Side-chain preferences of a minibinder against a pancrustacean SAM domain-containing protein

The surface that the binder covers is a helical stretch in the C-terminal part of the target sequence, which comes from a SAM domain-containing protein of Pancrustacea. Along this stretch, leucines, isoleucines and a tryptophan alternate with charged and polar residues. The binder is a 66-residue minibinder with two main helices.

Target sequence: MVEDTSNSSNKPKGRDRPKSVYSWTVIDVQKWLRRHCSDYYQQYGNLFLQHDITGRALLRLNDNSLLRLGITDTTHREAIWREILKLRLKTDIMEIRDLQRRDAYNMSYDYYIA

Starting binder sequence: PRLSPSERADEFRRGAAFMGDLLELFEDYLSEWLDREGGSASPEQIANVKAAVARLARKYGAIVFQ

In silico complex, binder last:
Amino acid sequence: MVEDTSNSSNKPKGRDRPKSVYSWTVIDVQKWLRRHCSDYYQQYGNLFLQHDITGRALLRLNDNSLLRLGITDTTHREAIWREILKLRLKTDIMEIRDLQRRDAYNMSYDYYIA
Amino acid sequence: PRLSPSERADEFRRGAAFMGDLLELFEDYLSEWLDREGGSASPEQIANVKAAVARLARKYGAIVFQ
């Protein structure tokens, strides 16, 4: 648990932006499912809860993982997988913002891109 | 199981529509960034943001259409 102190030293990260999905608890995943997969939450939300799906786990799910979770309907899996991909993309975009902020702060971004 | 030609065409159309949704997220980000930083951003900073967005677009295109 001391590991969180090294990451949380980045105090500016919390300013007016969403909590990183990598930090999402099981409860945060439930909130996301209810908001963004609302058509499927009543039927499948408990599967994610029962398997302790955190944000880190959520971002790694693929079609086979969703099938193993118990979601056997192919159409439902595709819909949920697409919401997960949107979440992954938003997470990658936030990383670009963090790199740009760090680059402006450290003047090193052009070095990594070239 | 193999898809018929009609089923493959439908799958491609759904993938293309979904990729369009993802591209909209890129456009929203880029517009927001330009509104905030465009007046003070150098041409190099703008190019770097566009390059980063292009890399992500290629990554997700590969995922969607594999």
């Amino acid at each position: 648990m001391v590991e969180d102190t090294s990451n949380s030293s980045n105090k500016p990260k919390g300013r007016d932006r969403p909590k990183s999905v990598y930090s999402w608890t099981v409860i945060d995943v439930q909130k996301w499912l209810r908001r963004h997969c609302s058509d499927y939450y009543q039927q499948y939300g408990n599967l994610f809860l029962q398997h302790d799906i955190t944000g880190r786990a959520l971002l790694r799910l693929n079609d086979n993982s969703l099938l193993r979770l118990g979601i056997t309907d192919t159409t439902h899996r595709e819909a949920i997988w697409r919401e997960i991909l949107k979440l992954r993309l938003k997470t990658d975009i936030m990383e670009i913002r963090d790199l740009q902020r760090r680059d402006a702060y450290n003047m090193s971004y052009d070095y990594y891109i070239a | 199981p193999r898809l018929s030609p009609s089923e493959r065409a439908d799958e491609f159309r759904r993938g293309a529509a979904f990729m369009g949704d993802l591209l909209e997220l890129f456009e929203d980000y880029l517009s927001e960034w330009l509104d905030r930083e465009g007046g003070s951003a150098s041409p190099e900073q703008i190019a770097n943001v566009k390059a980063a967005v292009a890399r992500l677009a290629r990554k997700y295109g590969a995922i969607v259409f594999q």

Every structure described here is a prediction, and every binding outcome is inferred from such structures without any measurement. Each step edits the best design so far, called the reference, and is compared with it. The starting design is the first reference.

1. L56H, in helix 2 of the binder, comes out behind in the prediction. The edit exchanges an aliphatic side chain for a more polar ring, which is generally harder to bury. Neither the starting design nor the variant can be placed reliably on the target, however, so no particular contact accounts for the result. L56 is kept.

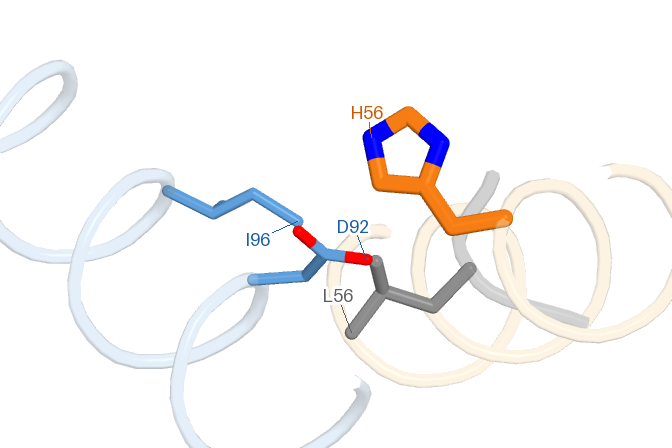
The L56H edit in an overlay, with the old side chain in gray, the new one in orange and target residues D92 and I96 in blue. These views use one predicted model apiece and draw its polar contacts as dashes; the text follows the consensus of the predictions, so the two can differ.

2. In helix 1, F18D is predicted to impair binding. A large aromatic group gives way to a short carboxylate, removing nonpolar surface and adding a charge that is costly to take out of water. Either change could matter, but the binding geometry is uncertain both before and after the edit. The reference stays as it is.

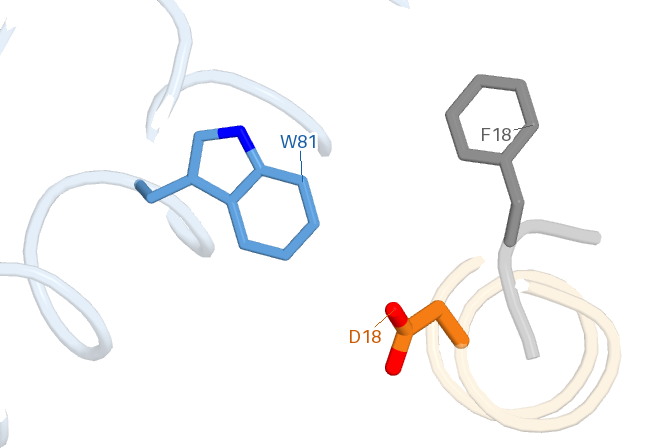
The F18D edit in an overlay, shown with target residue W81.

3. The variant carrying R14Q, also in helix 1, underperforms in silico. Glutamine can still form hydrogen bonds, but it has neither the positive charge nor the reach of arginine. With no dependable model of either complex, the loss cannot be traced to a target partner. R14 is retained.

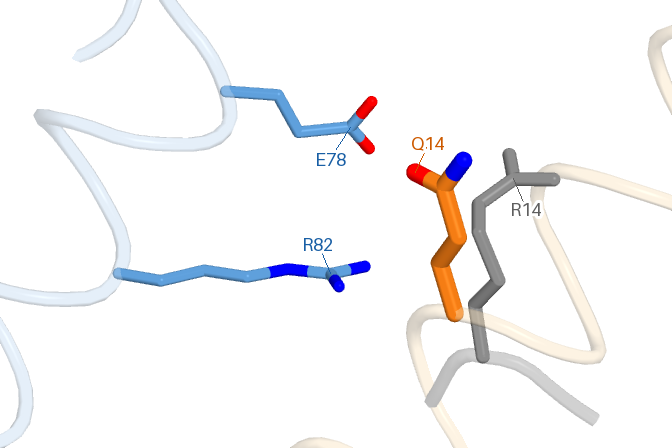
The R14Q edit, shown with target residues E78 and R82.

4. Made together in helix 1, F18Q and F26R are predicted to destabilize the complex. Two aromatic rings are replaced by an amide and a cation, which plausibly leaves the helix with less hydrophobic surface to offer. The placement of the binder remains unresolved, and the share of each edit is unknown. Both are dropped.

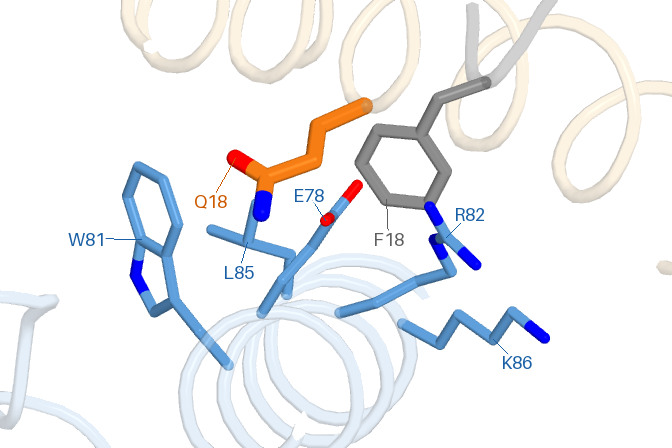
The F18Q edit, shown with target residues E78, W81, R82, L85 and K86.

5. With K59N in helix 2, the binder is predicted to bind more weakly. A long, flexible, positively charged side chain becomes a short neutral one that is also less suited to a helix. The models are too uncertain to say whether charge, reach or helix stability is responsible. K59 stays.

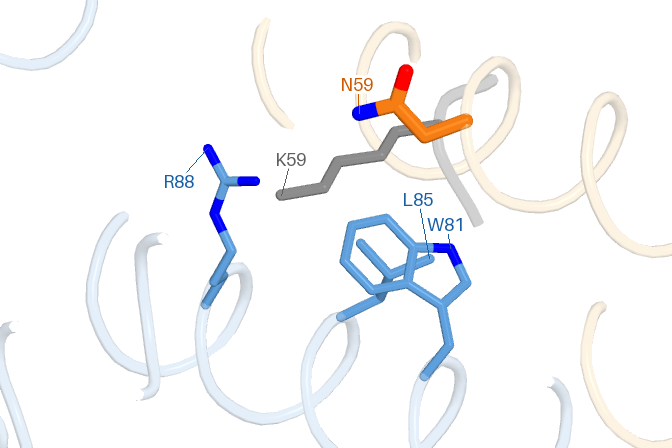
The K59N edit in an overlay, shown with target residues W81, L85 and R88.

6. The pairing of L22A in helix 1 with I63Y in helix 2 comes out behind in the prediction. One edit trims a hydrophobic side chain to a methyl group, and the other puts a bulky phenol in place of a branched aliphatic group. There are no trustworthy contacts to compare, and either edit could carry the penalty. The starting design remains the reference.

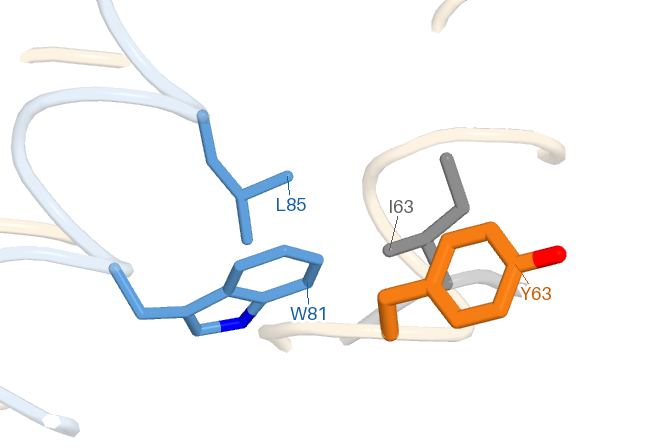
The I63Y edit, shown with target residues W81 and L85.

7. Y29F, in helix 1, is predicted to improve binding by a wide margin. Whereas the design with Y29 has no well-defined position on the target, the variant docks convincingly, with F29 lying against target residues I93, I96 and R97. The only chemical difference is the loss of a hydroxyl group. Two isoleucines and the aliphatic stem of an arginine make a largely nonpolar site, so a reasonable inference is that the ring suits it and the hydroxyl would be buried without a good hydrogen-bond partner. Y29F is carried forward in the new reference.

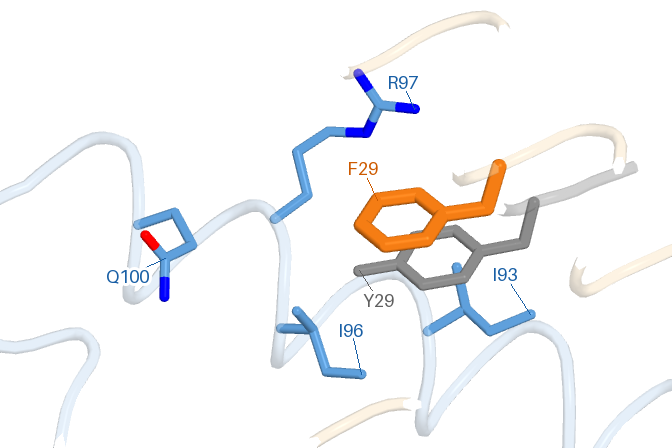
The Y29F edit, shown with target residues I93, I96, R97 and Q100.

8. Combining R14H and E32F, toward opposite ends of helix 1, is predicted to destabilize the complex severely. In the reference, binder R14 forms a salt bridge with target E78 and a backbone hydrogen bond with target R82, despite lying near the positive charge of that arginine. Binder E32 only grazes target R97. After the edits, the binder no longer has a reliable placement. Histidine is short and mostly neutral, so it probably cannot maintain the salt bridge, but its effect cannot be separated from that of the new phenylalanine. Neither edit is kept.

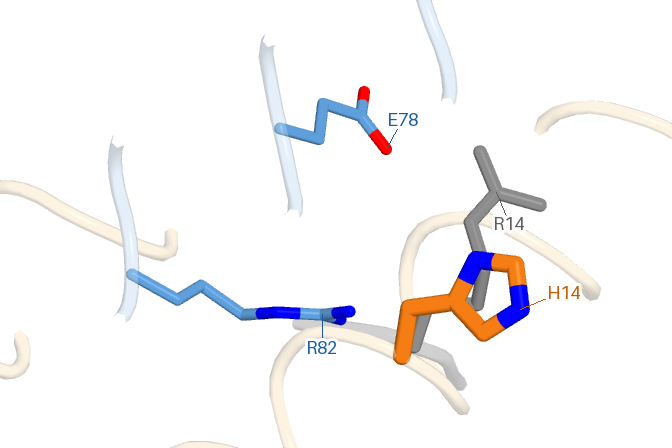
The R14H edit, shown with target residues E78 and R82.

9. F18E falls far behind the reference in the prediction. Binder F18 rests against target R82, L85 and K86, and with glutamate in its place the modelled complex loses its definition. Although two of these neighbours are basic, the position seems to use their hydrocarbon stems, together with the leucine, as a nonpolar surface. That reading agrees with the earlier result for aspartate. F18 is retained.

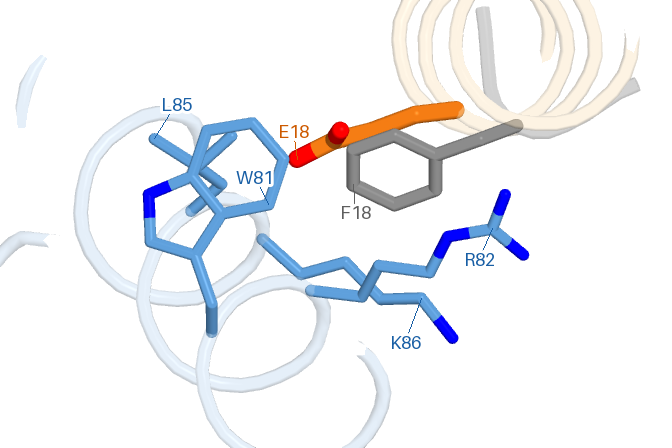
The F18E edit in an overlay, shown with target residues W81, R82, L85 and K86.

10. The single edit E32S is predicted to impair binding. Binder E32 makes only marginal contact with target R97, and serine has no consistent target partner. So small a change in contacts explains little, although the loss of a negative charge near the arginine and the lower helix propensity of serine may both contribute. The reference keeps E32.

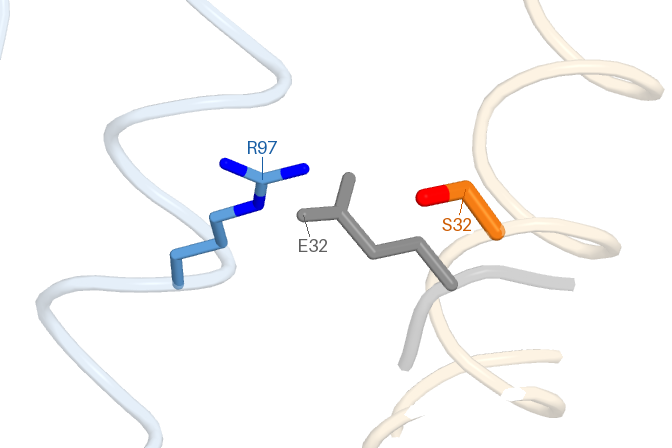
The E32S edit, shown with target residue R97.

11. A variant with E32D in helix 1 and Y60F in helix 2 underperforms heavily in silico. In the reference, binder Y60 lies against target R88 and L89 and forms hydrogen bonds with D92 and the backbone of L89, while binder E32 just brushes target R97. The variant cannot be positioned with confidence. Phenylalanine keeps the ring but has no side-chain hydrogen-bonding group, which makes the missing hydroxyl a plausible cause. The shorter aspartate may also contribute, as neither edit is tested alone. Both are discarded.

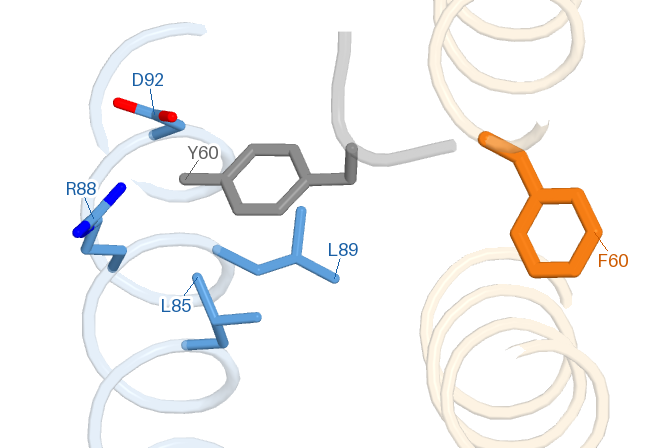
The Y60F edit in an overlay, shown with target residues L85, R88, L89 and D92.

12. With L25M in helix 1, the binder is predicted to bind much more tightly. L25 contacts target L89 and K90, and methionine keeps both partners while also reaching K86. Its longer, unbranched side chain probably adapts better to a surface made of a leucine and two flexible lysines. Elsewhere, binder L22 loses its contact with K86, and binder R36 is no longer close to target R97, which may relieve some repulsion between positive charges. L25M joins Y29F in the reference.

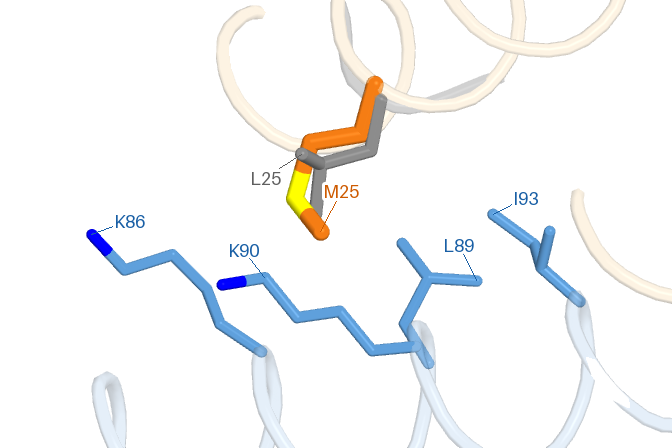
The L25M edit, shown with target residues K86, L89, K90 and I93.

13. F26L in helix 1 and A52Q in helix 2 together come out ahead in the prediction. Binder F26 contacts target L89, whereas the smaller leucine meets both L89 and I93. Position 52 lies against target I96 as either alanine or glutamine. Two further contacts appear, between binder L22 and target K86 and between binder L56 and target L89, which suggests that both helices settle more closely onto the target. The gain belongs to the pair, since no variant separates them, and both edits enter the reference.

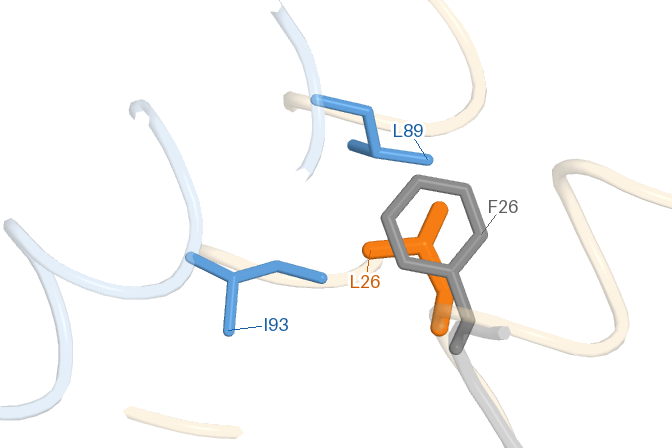
The F26L edit, shown with target residues L89 and I93.

14. F18L leaves predicted binding essentially unchanged. The phenylalanine touches target R82, L85 and K86, while the leucine touches W81 and R82, and binder D21 gains a salt bridge with K86. The new interactions may offset those lost. Set beside the acidic replacements, this suggests that position 18 depends more on hydrophobic character than on an aromatic ring. As the edit brings no advantage, F18 stays.

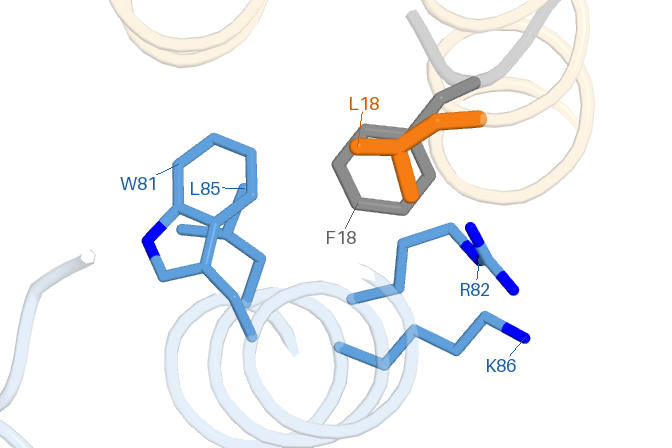
The F18L edit, shown with target residues W81, R82, L85 and K86.

15. The combination of F29L in helix 1 and N48S in helix 2 is predicted to destabilize the complex. Leucine at position 29 still meets target I93 and R97 but loses the contact that phenylalanine makes with I96. Position 48 only skims target Q100, both before and after. The contacts point to poorer coverage of the isoleucine patch as the likelier cause, although a contribution from the serine cannot be excluded. Neither edit is adopted.

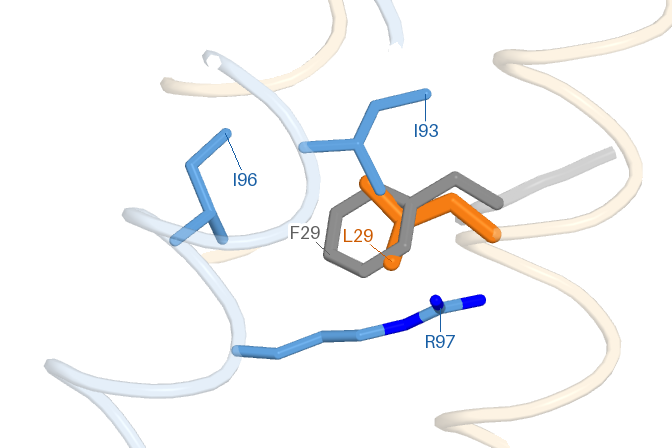
The F29L edit, shown with target residues I93, I96 and R97.

16. Y60P, in helix 2, is predicted to impair binding greatly. In the current reference, the tyrosine lies along target R88 and L89, hydrogen bonds to the backbone of both, and also hydrogen bonds to D92. The proline variant has no dependable binding geometry. Proline removes the aromatic ring and the hydroxyl, and its lack of a backbone amide hydrogen tends to disrupt a helix, so the penalty may reflect both lost contacts and a distorted binder. Y60 is kept.

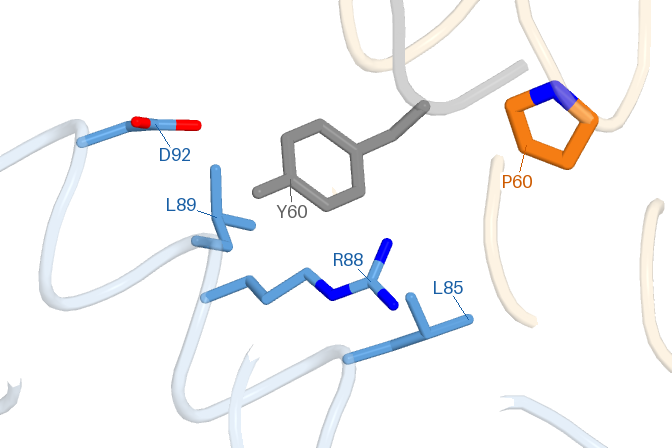
The Y60P edit in an overlay, shown with target residues L85, R88, L89 and D92.

17. Near the end of helix 2, I63L comes out level with the reference in the prediction. The isoleucine sits against target W81 and L85, whereas the leucine makes only glancing contact with L85 and R88. Binder Y60 meanwhile gains a contact with L85, which may compensate for the looser fit. Either isomer appears acceptable here, and the reference retains I63.

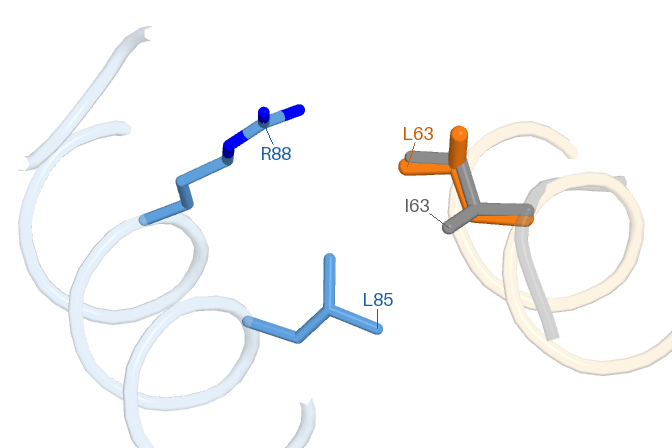
The I63L edit in an overlay, shown with target residues L85 and R88.

18. V49H, in helix 2, performs about as well as the reference in silico. Valine rests against target Q100, and histidine forms a hydrogen bond with it instead, while binder Q52 loses its contact with target I96. The polar interaction seems to be gained at the expense of packing, with no net benefit. The edit is not carried forward.

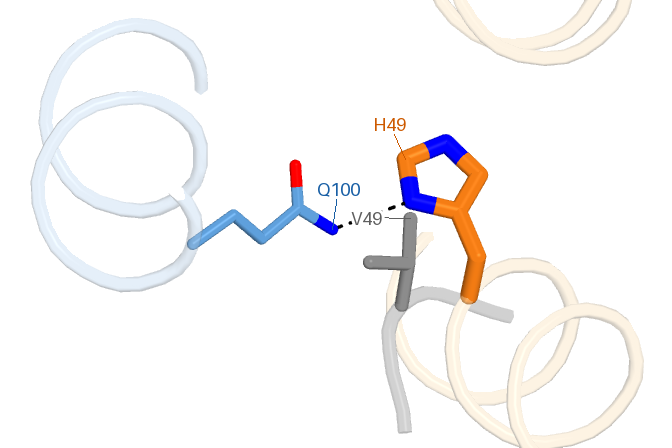
The V49H edit, shown with target residue Q100.

19. At the neighbouring position, N48D is predicted neither to stabilize nor to destabilize the complex appreciably. Asparagine scarcely reaches target Q100. Aspartate forms a hydrogen bond with it but also brings a negative charge close to target D103, and the attraction and repulsion may roughly cancel. N48 remains in place.

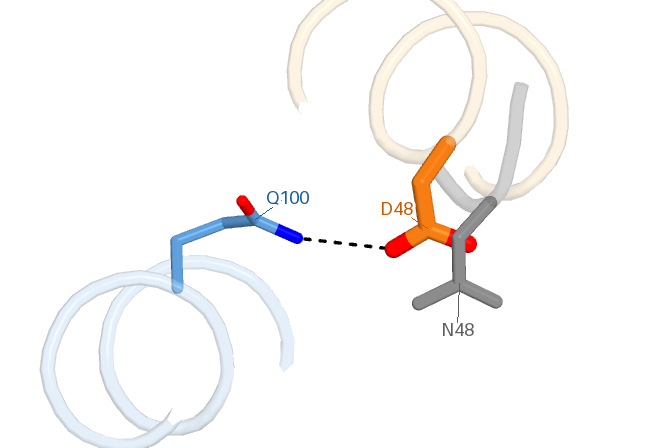
The N48D edit, shown with target residue Q100.

The best design overall is the reference established in step 13, which carries L25M, F26L, Y29F and A52Q. It is predicted to bind far more tightly than the starting design, and its interface is modelled with confidence.

Final binder sequence: PRLSPSERADEFRRGAAFMGDLLEMLEDFLSEWLDREGGSASPEQIANVKAQVARLARKYGAIVFQ

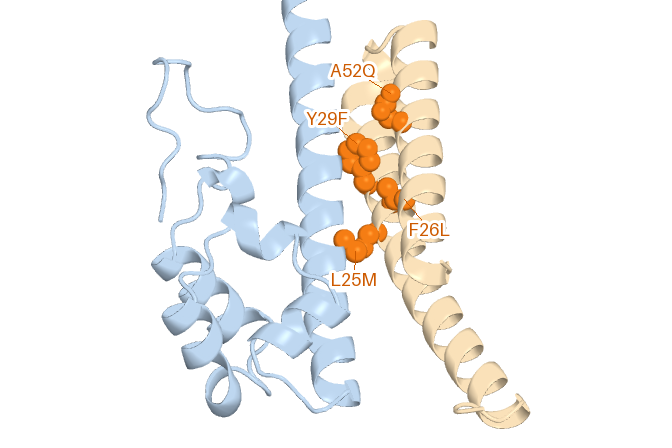
The whole final complex, with the target in pale blue, the binder in pale orange and the side chains that differ from the start as orange spheres.

Taken together, the predictions favor a binder that covers the target's nonpolar stripe of L85, L89, I93 and I96 with well-fitted hydrophobic side chains. The clearest preferences, each shown by a single edit, are for phenylalanine at binder position 29, against target I93, I96 and R97, and for methionine at position 25, across target K86, L89 and K90. Leucine at 26 and glutamine at 52 are favored as a pair. Position 18 accepts phenylalanine or leucine, position 63 accepts isoleucine or leucine, and binder L22 and L56 complete the modelled packing around target L89.

Around this core, the predictions favor keeping the polar side chains that complement the target's charges. In the final model, binder R14, E32 and K59 form salt bridges with target E78, R97 and D92, respectively. Binder Y60 supplies both packing against target R88 and L89 and hydrogen bonds to their backbone and to D92. Added hydrogen bonds to target Q100, from binder position 48 or 49, bring no predicted gain.

The predictions disfavor an acidic residue at binder position 18, histidine at 56, proline at 60, and shorter neutral replacements for the charged residues at 14, 32 and 59. They also suggest that each aromatic hydroxyl be judged by its surroundings. It is disfavored at position 29, where the ring faces isoleucines, and is probably worth keeping at position 60, where hydrogen-bond partners lie within reach.